Side-chain changes in a nanobody directed at a fimbrial protein

A phenylalanine in a surface loop marks the site on the target, a fimbrial protein from Enterobacter quasiroggenkampii. Around it lie a serine, a lysine, a leucine and a second, polar loop.

Target sequence: MASSCEVDTGSEDQKVKIGTFSGKDFPSVGSTSSFKAMNINLSKCYGKLTTVQVKFSGMVDADNPALLAITDTGVDGTLASGVGVELLDNSGKSIAFNSGIPQTLELDEGNNTLSFLLRYKSTRFPVMPGEASAVMYFDLTYQ

Starting nanobody (VHH, 113 residues): DVQLQASGGGSVQAGGSLRLSCVASQNILNFPVMGWYRQVPGSQRERVALIFIKGTDYAGSVEGRFTISRDNAKNSIYLQMNNLKPEDSAVYYCRAENDDAYWGQGTQVTVSS

In silico complex, binder last:
């Protein structure tokens, strides 16, 4: 019996790209964009696995350590500034990066989707729109 | 294309109740966040209530009086509005979010004193 799941190749990407935004979406510090789903797809979850623990890590924003920092990935054009990326659980609560506190999710046999939410949150005013990507890493511990 | 159809608005006296409904044209499990917003003339739309897969969020002004709920089988969300106040008078909009945001047409709620 397998003691772990297979991570879907589409979900093995540790880079996050939420989309585009306008500076008008951020009239003051702490303003937020629309949510975007981020899923980790697991397959072949067989045997006696009942839960998985997920821990998230990455480089956090200098002004707000609860947020992932926007990183330059070498694309041409203007890099966005004044925002970071917030990660939330499927009940709308923020998840801390680089914490020893895992997110615990229940597993069913076969295929599972671990569902999370992303959004931009402003850290400075004005927000300068542009290319925006963030990098996060996740570690899975099966039980 | 996603279509959201809101209904259930109307006129009621202060202290009364109304229930708003919003029916989506596709499976609402495709939207990790849905909710209700309201707008009075001359103001920005303001958040009233959000529903996530496992939780809810309410504006402070409506907490304890309004309840958002979801019926996945009917592809619908609802807003039960109790103990209505004249300040609750507004056009109410439902919203669904995934990679994009989608809005329903508004439904008018009028609360008279």
């Amino acid at each position: 019996m397998a003691s772990s799941c297979e991570v879907d190749t589409g979900s093995e990407d540790q880079k996050v790209k939420i989309g585009t935004f306008s500076g008008k979406d951020f009239p003051s510090v702490g303003s937020t964009s629309s949510f975007k789903a981020m899923n980790i797809n697991l397959s072949k979850c067989y045997g006696k696995l009942t839960t998985v623990q997920v821990k998230f890590s990455g480089m956090v924003d200098a002004d707000n350590p609860a947020l992932l920092a926007i990183t330059d990935t070498g694309v041409d054009g203007t890099l966005a500034s004044g925002v970071g990326v917030e990660l939330l659980d499927n009940s709308g609560k923020s998840i801390a990066f680089n914490s020893g506190i895992p997110q615990t999710l229940e597993l069913d046999e076969g295929n599972n989707t671990l569902s999370f939410l992303l959004r931009y949150k402003s850290t400075r005013f004005p927000v300068m729109p542009g290319e925006a990507s963030a990098v996060m890493y996740f570690d899975l511990t099966y039980q | 294309d996603v279509q959201l159809q809101a209904s259930g608005g109307g006129s009621v006296q202060a202290g009364g109740s109304l229930r708003l409904s919003c029916v989506a044209s596709q499976n609402i499990l495709n939207f990790p966040v849905m909710g209700w917003y309201r707008q009075v003339p001359g103001s920005q739309r303001e958040r009233v209530a959000l529903i996530f897969i496992k939780g809810t969020d309410y504006a402070g002004s409506v907490e304890g009086r309004f309840t958002i709920s979801r019926d996945n089988a009917k592809n619908s969300i609802y807003l039960q509005m109790n103990n209505l106040k004249p300040e609750d008078s507004a056009v109410y909009y439902c919203r669904a979010e995934n990679d994009d945001a989608y809005w329903g047409q508004g439904t008018q709620v009028t609360v008279s004193s």

Numbering is sequential along each chain and follows no antibody scheme. Every structure and outcome below reflects how a prediction model sees the interface, and none comes from an experiment.

At the start, the binder's Pro32 and Val33 (CDR1) and Phe52 (CDR2) cover the hydrophobic patch formed by target Phe35 and Leu117. CDR2 also meets the target loop from Asn90 to Gly92, while CDR3 runs along target Ser34 to Lys36. Each trial changes the working design, meaning the best binder so far, and is judged against it.

Trial 1 makes the change Asn98Asp in CDR3, where the asparagine only grazes target Lys36. The modelled interface is essentially unchanged, and Asn98 stays. The aspartate remains at the fringe of target Phe35 and Lys36, probably too loosely placed to profit from the lysine's charge.

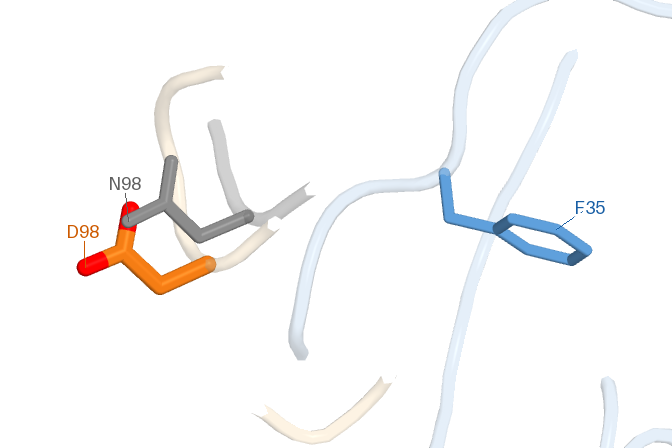
Asn98Asp beside target Phe35, with the old side chain in gray, the new one in orange and the target in blue. In every panel, a dashed line is a polar contact in that particular model; the discussion ignores those that don't recur across predictions.

Trial 2, Arg95Phe, replaces a CDR3 arginine that hydrogen bonds to target Ser34. The modelled interface deteriorates. The phenylalanine cannot be placed reliably, but its ring has no donor for the serine, which may explain the loss.

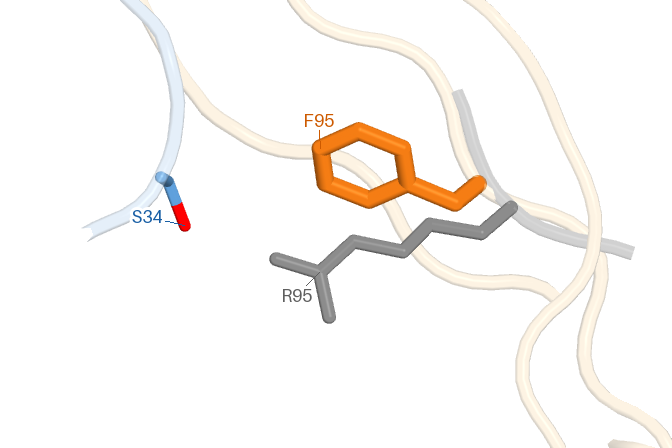
Arg95Phe with target Ser34.

In trial 3, Glu97Trp alters a CDR3 residue that rests against target Ser34 and hydrogen bonds to the backbone of Phe35. The result is a poorer modelled interface, with no dependable position for the tryptophan. A bulky indole is presumably a poor substitute for a carboxylate that accepts a backbone hydrogen bond.

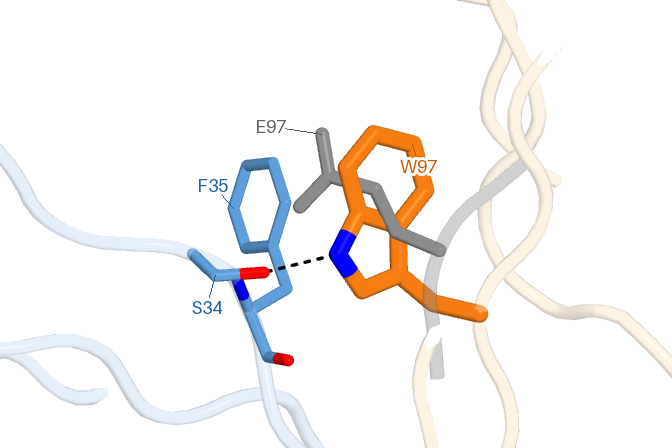
Glu97Trp with target Ser34 and Phe35.

Trial 4 introduces Pro32Val in CDR1, where the proline lies against target Leu117. The modelled interface improves, and Val32 enters the working design. Valine keeps the Leu117 contact and also reaches target Ala37. Elsewhere, binder Asp99 gains a backbone hydrogen bond with target Phe35 and a salt bridge with Lys36, while binder Val33 loses contact with Leu117. The branched hydrocarbon seems to suit these nonpolar strand residues, and removing the proline ring may let the binder's loops settle differently.

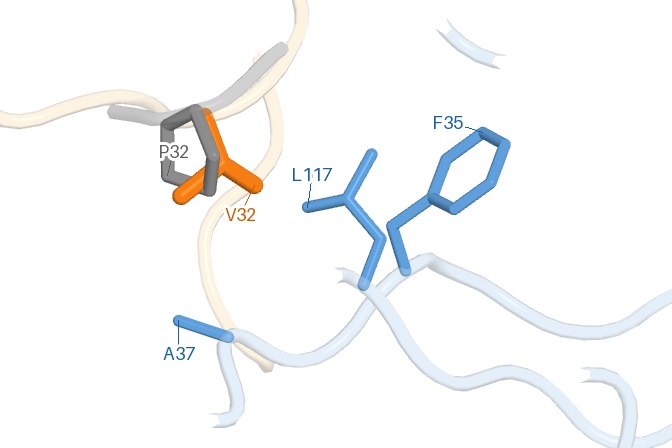
Pro32Val with target Phe35, Ala37 and Leu117.

Trial 5 combines Lys54Tyr + Asp99Phe. In CDR2, Lys54 leans on target Asn90 and shares a backbone hydrogen bond with it, while Asp99 holds its new links to target Phe35 and Lys36. The modelled interface deteriorates sharply, and neither ring is placed with certainty. The salt bridge necessarily goes, but added bulk at either position could matter more.

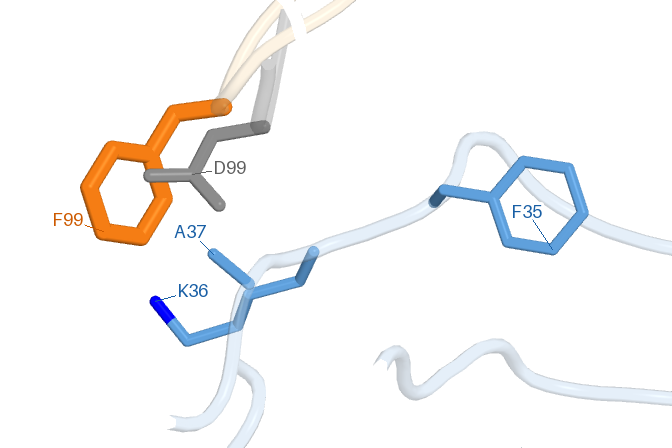
Asp99Phe laid onto the earlier design's pose, with target Phe35, Lys36 and Ala37.

Trial 6 tests Phe52Gln, at a ring that contacts target Phe35, Ser91, Gly92 and Leu117. A large deterioration of the modelled interface follows, leaving the glutamine's contacts undefined. Because this change is made alone, it suggests that the phenyl ring is an anchor, bridging the hydrophobic patch and the neighbouring loop as a polar amide cannot.

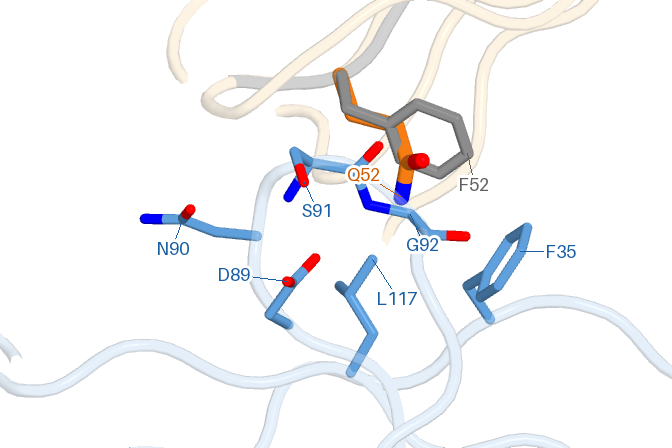
Phe52Gln on the earlier pose, with target Phe35, Leu117 and Asp89 to Gly92.

In trial 7, Phe52Trp + Arg95Thr enlarges that ring and shortens the residue bonded to target Ser34. The modelled interface becomes far worse, with no trustworthy geometry for either residue. Tryptophan may be too large and threonine too short, although their effects cannot be separated.

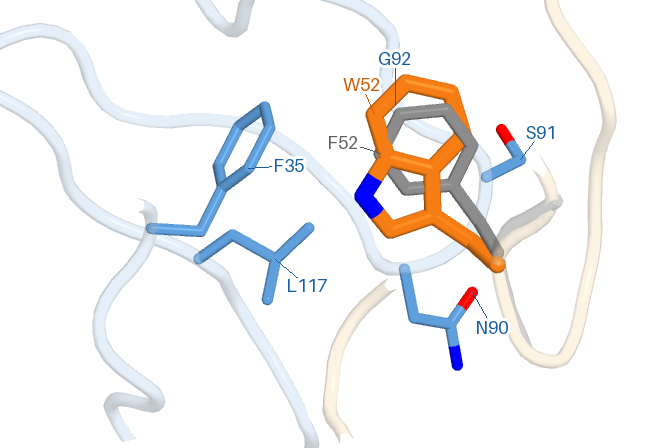
Phe52Trp on the earlier pose, with target Phe35, Leu117 and Asn90 to Gly92.

Trial 8 is Gly55Val + Glu97Arg. Gly55 in CDR2 only brushes target Asn90 and Ser91, whereas Glu97 engages target Ser34 and the Phe35 backbone. Here the modelled interface deteriorates severely, and the new contacts are uncertain. Arginine cannot accept the glutamate's hydrogen bond and brings positive charge near target Lys36, though valine may also strain the CDR2 turn.

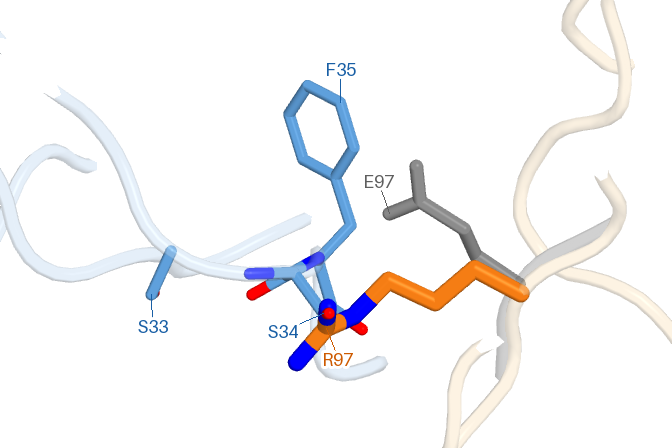
Glu97Arg on the earlier pose, with target Ser33, Ser34 and Phe35.

Trial 9, Phe52Tyr + Asp99Ser, adds a hydroxyl to the ring lying on target Phe35 and Leu117 and removes the charge paired with target Lys36. The modelled interface deteriorates greatly. Neither residue has a reliable placement. Burying a hydroxyl against nonpolar groups could be costly, but this pair alone does not show which change is responsible.

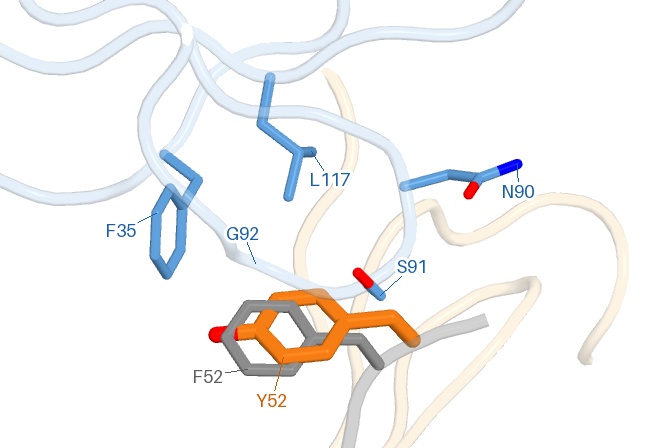
Phe52Tyr with target Phe35, Leu117 and Asn90 to Gly92.

Trial 10 applies Gly55Pro + Asp99Tyr to the glycine bordering target Asn90 and Ser91 and the aspartate bound to target Phe35 and Lys36. The outcome is a much poorer modelled interface, from which no firm contacts can be read for either residue. Proline may forbid a backbone shape that glycine allows, and tyrosine may crowd the target strand.

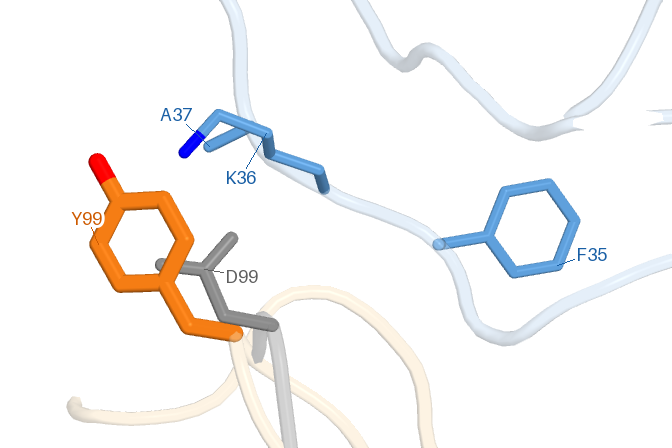
Asp99Tyr on the earlier pose, with target Phe35, Lys36 and Ala37.

In trial 11, Phe52Gly + Asn98Phe removes the ring over target Phe35 and Leu117 and adds one where Asn98 skims target Phe35 and Ala37. The modelled interface deteriorates steeply, and both positions are left unresolved. As trial 6 suggests, losing Phe52 could be enough, so little can be concluded about Phe98.

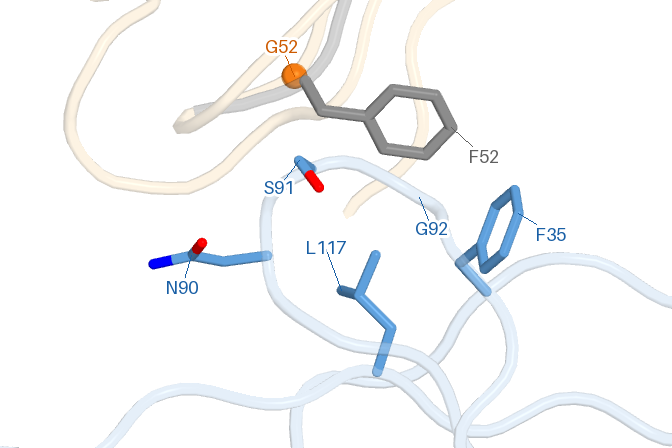
Phe52Gly on the earlier pose, with target Phe35, Leu117 and Asn90 to Gly92.

Trial 12, Glu97Gln + Asp99Tyr, neutralizes the CDR3 acids that face target Ser34, Phe35 and Lys36. Deterioration of the modelled interface is again large, with neither side chain securely located. Glutamine keeps the glutamate's shape but is a weaker hydrogen bond acceptor. Every variant with an aromatic residue at binder position 99 has fared badly, though always alongside another change.

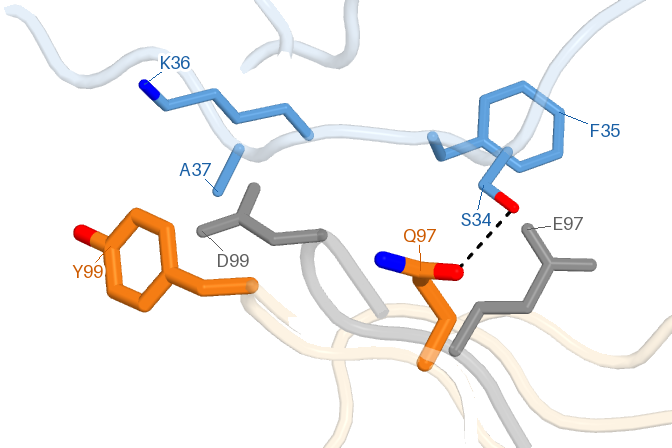
Glu97Gln + Asp99Tyr with target Ser34 to Ala37.

Trial 13 makes Phe52Ser + Lys54Leu, replacing the ring that spans the hydrophobic patch and the lysine lying along target Asn90. The modelled interface worsens drastically and gives no clear position for either residue. A small polar serine probably cannot cover the patch, and the leucine's share of the loss is unknown.

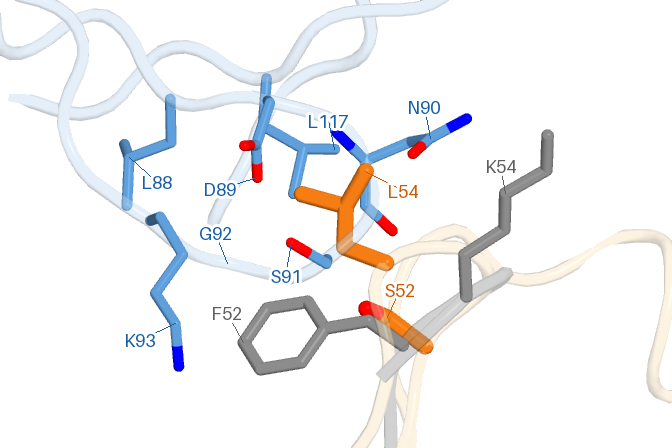
Phe52Ser + Lys54Leu on the earlier pose, with target Leu88 to Lys93 and Leu117.

Trial 14 combines Ile53Pro + Asp99Ser. Ile53 in CDR2 touches target Asn90 and forms a backbone hydrogen bond with it, while Asp99 bonds to the target's Phe35 backbone and pairs with Lys36. The modelled interface improves, and both changes are carried forward. Pro53 still touches Asn90 but loses the hydrogen bond, and Ser99 keeps only the backbone bond to Phe35. These reduced contacts do not explain the gain. Proline may stiffen CDR2 in a suitable shape, but neither change is isolated. The salt bridge is evidently dispensable here, which makes Phe52Tyr the likelier cause of the loss in trial 9.

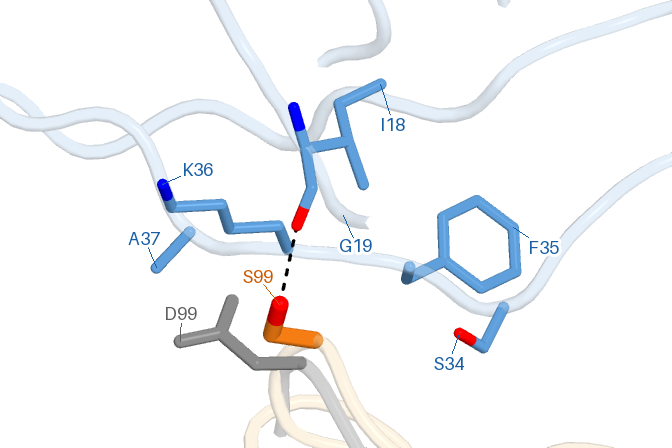
Asp99Ser with target Ile18, Gly19 and Ser34 to Ala37.

Trial 15 tests Ala101Gly, at a CDR3 alanine in only marginal contact with target Ser34. The modelled interface deteriorates sharply, and the glycine's placement is uncertain. So faint a contact does not account for the loss, which may instead reflect how this particular CDR3 sequence folds.

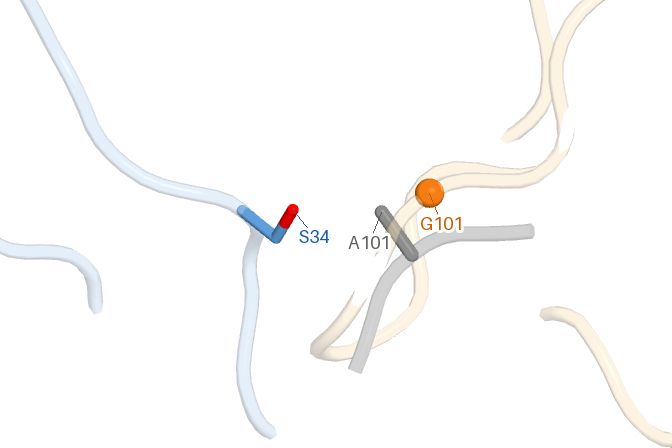
Ala101Gly with target Ser34.

In trial 16, Lys54Gln + Gly55Tyr changes the lysine bonded to target Asn90 and the glycine at the edge of Asn90 and Ser91. A far poorer modelled interface results, without dependable contacts for either residue. Glutamine could in principle keep a backbone bond, so tyrosine may be disturbing the turn. Neither position is changed alone, however.

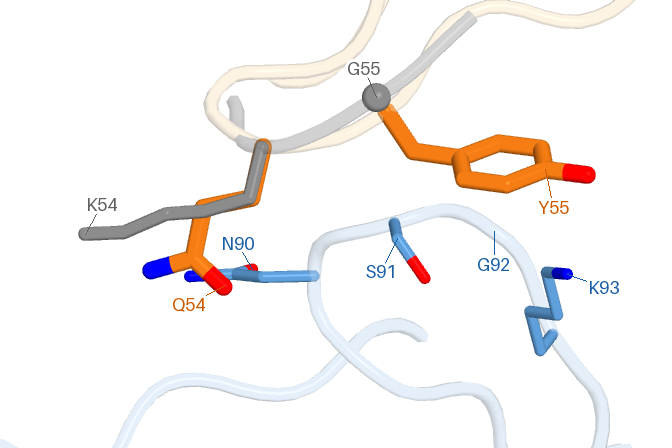
Lys54Gln + Gly55Tyr on the earlier pose, with target Asn90 to Lys93.

Trial 17 is Ser99Gly + Ala101Gly. Ser99 shares a backbone hydrogen bond with target Phe35, and Ala101 lies just within reach of target Ser34. The modelled interface improves, and both glycines join the working design. Each retains its predecessor's contact, and binder Asn98 gains a hydrogen bond to the backbone of target Ala37. This variant differs from that of trial 15 only by Ser99Gly, so that change turns a large loss into a gain when Gly101 is present. Together the glycines may let CDR3 adopt a shape that brings Asn98 onto the target strand.

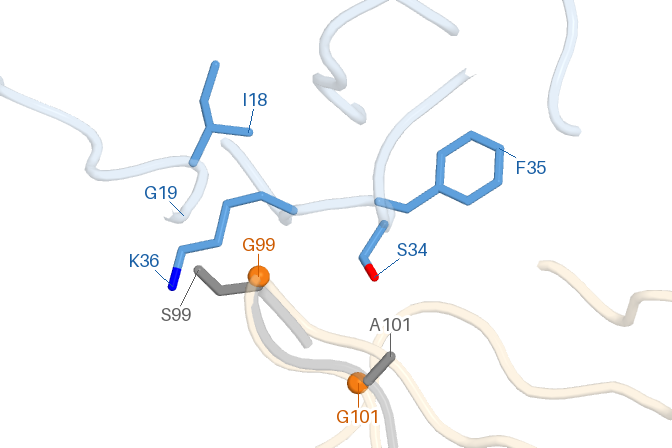
Ser99Gly + Ala101Gly with target Ile18, Gly19 and Ser34 to Lys36.

The best design overall is that of trial 17, which carries Pro32Val + Ile53Pro + Asp99Gly + Ala101Gly relative to the start. Its modelled interface is far better than the starting one and is predicted with confidence.

Final sequence: DVQLQASGGGSVQAGGSLRLSCVASQNILNFVVMGWYRQVPGSQRERVALIFPKGTDYAGSVEGRFTISRDNAKNSIYLQMNNLKPEDSAVYYCRAENGDGYWGQGTQVTVSS

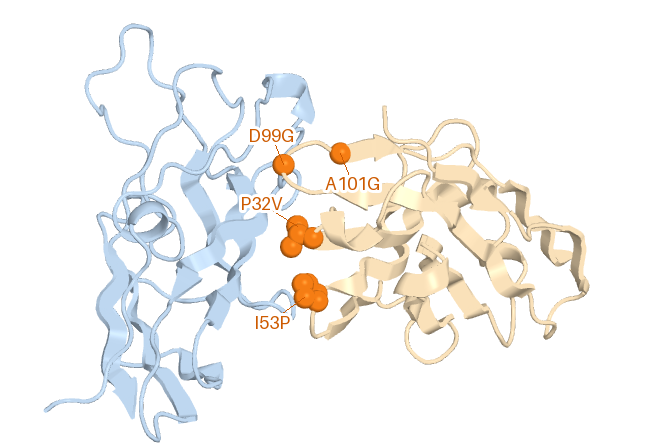
The whole final complex, with the target in pale blue, the binder in pale orange and side chains that differ from the start as orange spheres.

The predictions favor a binder that covers target Phe35 and Leu117 with closely fitting nonpolar side chains. Binder Phe52 is the clearest requirement: glutamine alone is very damaging, and every pair containing a larger, smaller or hydroxylated replacement also fares badly. Valine is preferred to proline at binder position 32, where it finally contacts target Phe35, Lys36, Ala37 and Leu117, with binder Val33 alongside on Phe35.

Around this patch, the predictions favor hydrogen bonds, many of them to the target's backbone. Binder Arg95 bonds to target Ser34, binder Glu97 and Gly99 to Phe35, and binder Asn98 to Ala37. Position 99 appears to need a small residue that preserves its backbone bond more than a charge for target Lys36, and Gly101 is favored only in the company of Gly99. In CDR2, Pro53 and Lys54 hold target Asn90, with Gly55 best left in place. The changes to avoid are replacement of Phe52 and aromatic residues at binder positions 95 and 97, along with, on the weaker evidence of paired changes, aromatic residues at 99 and substitutions at 54 or 55.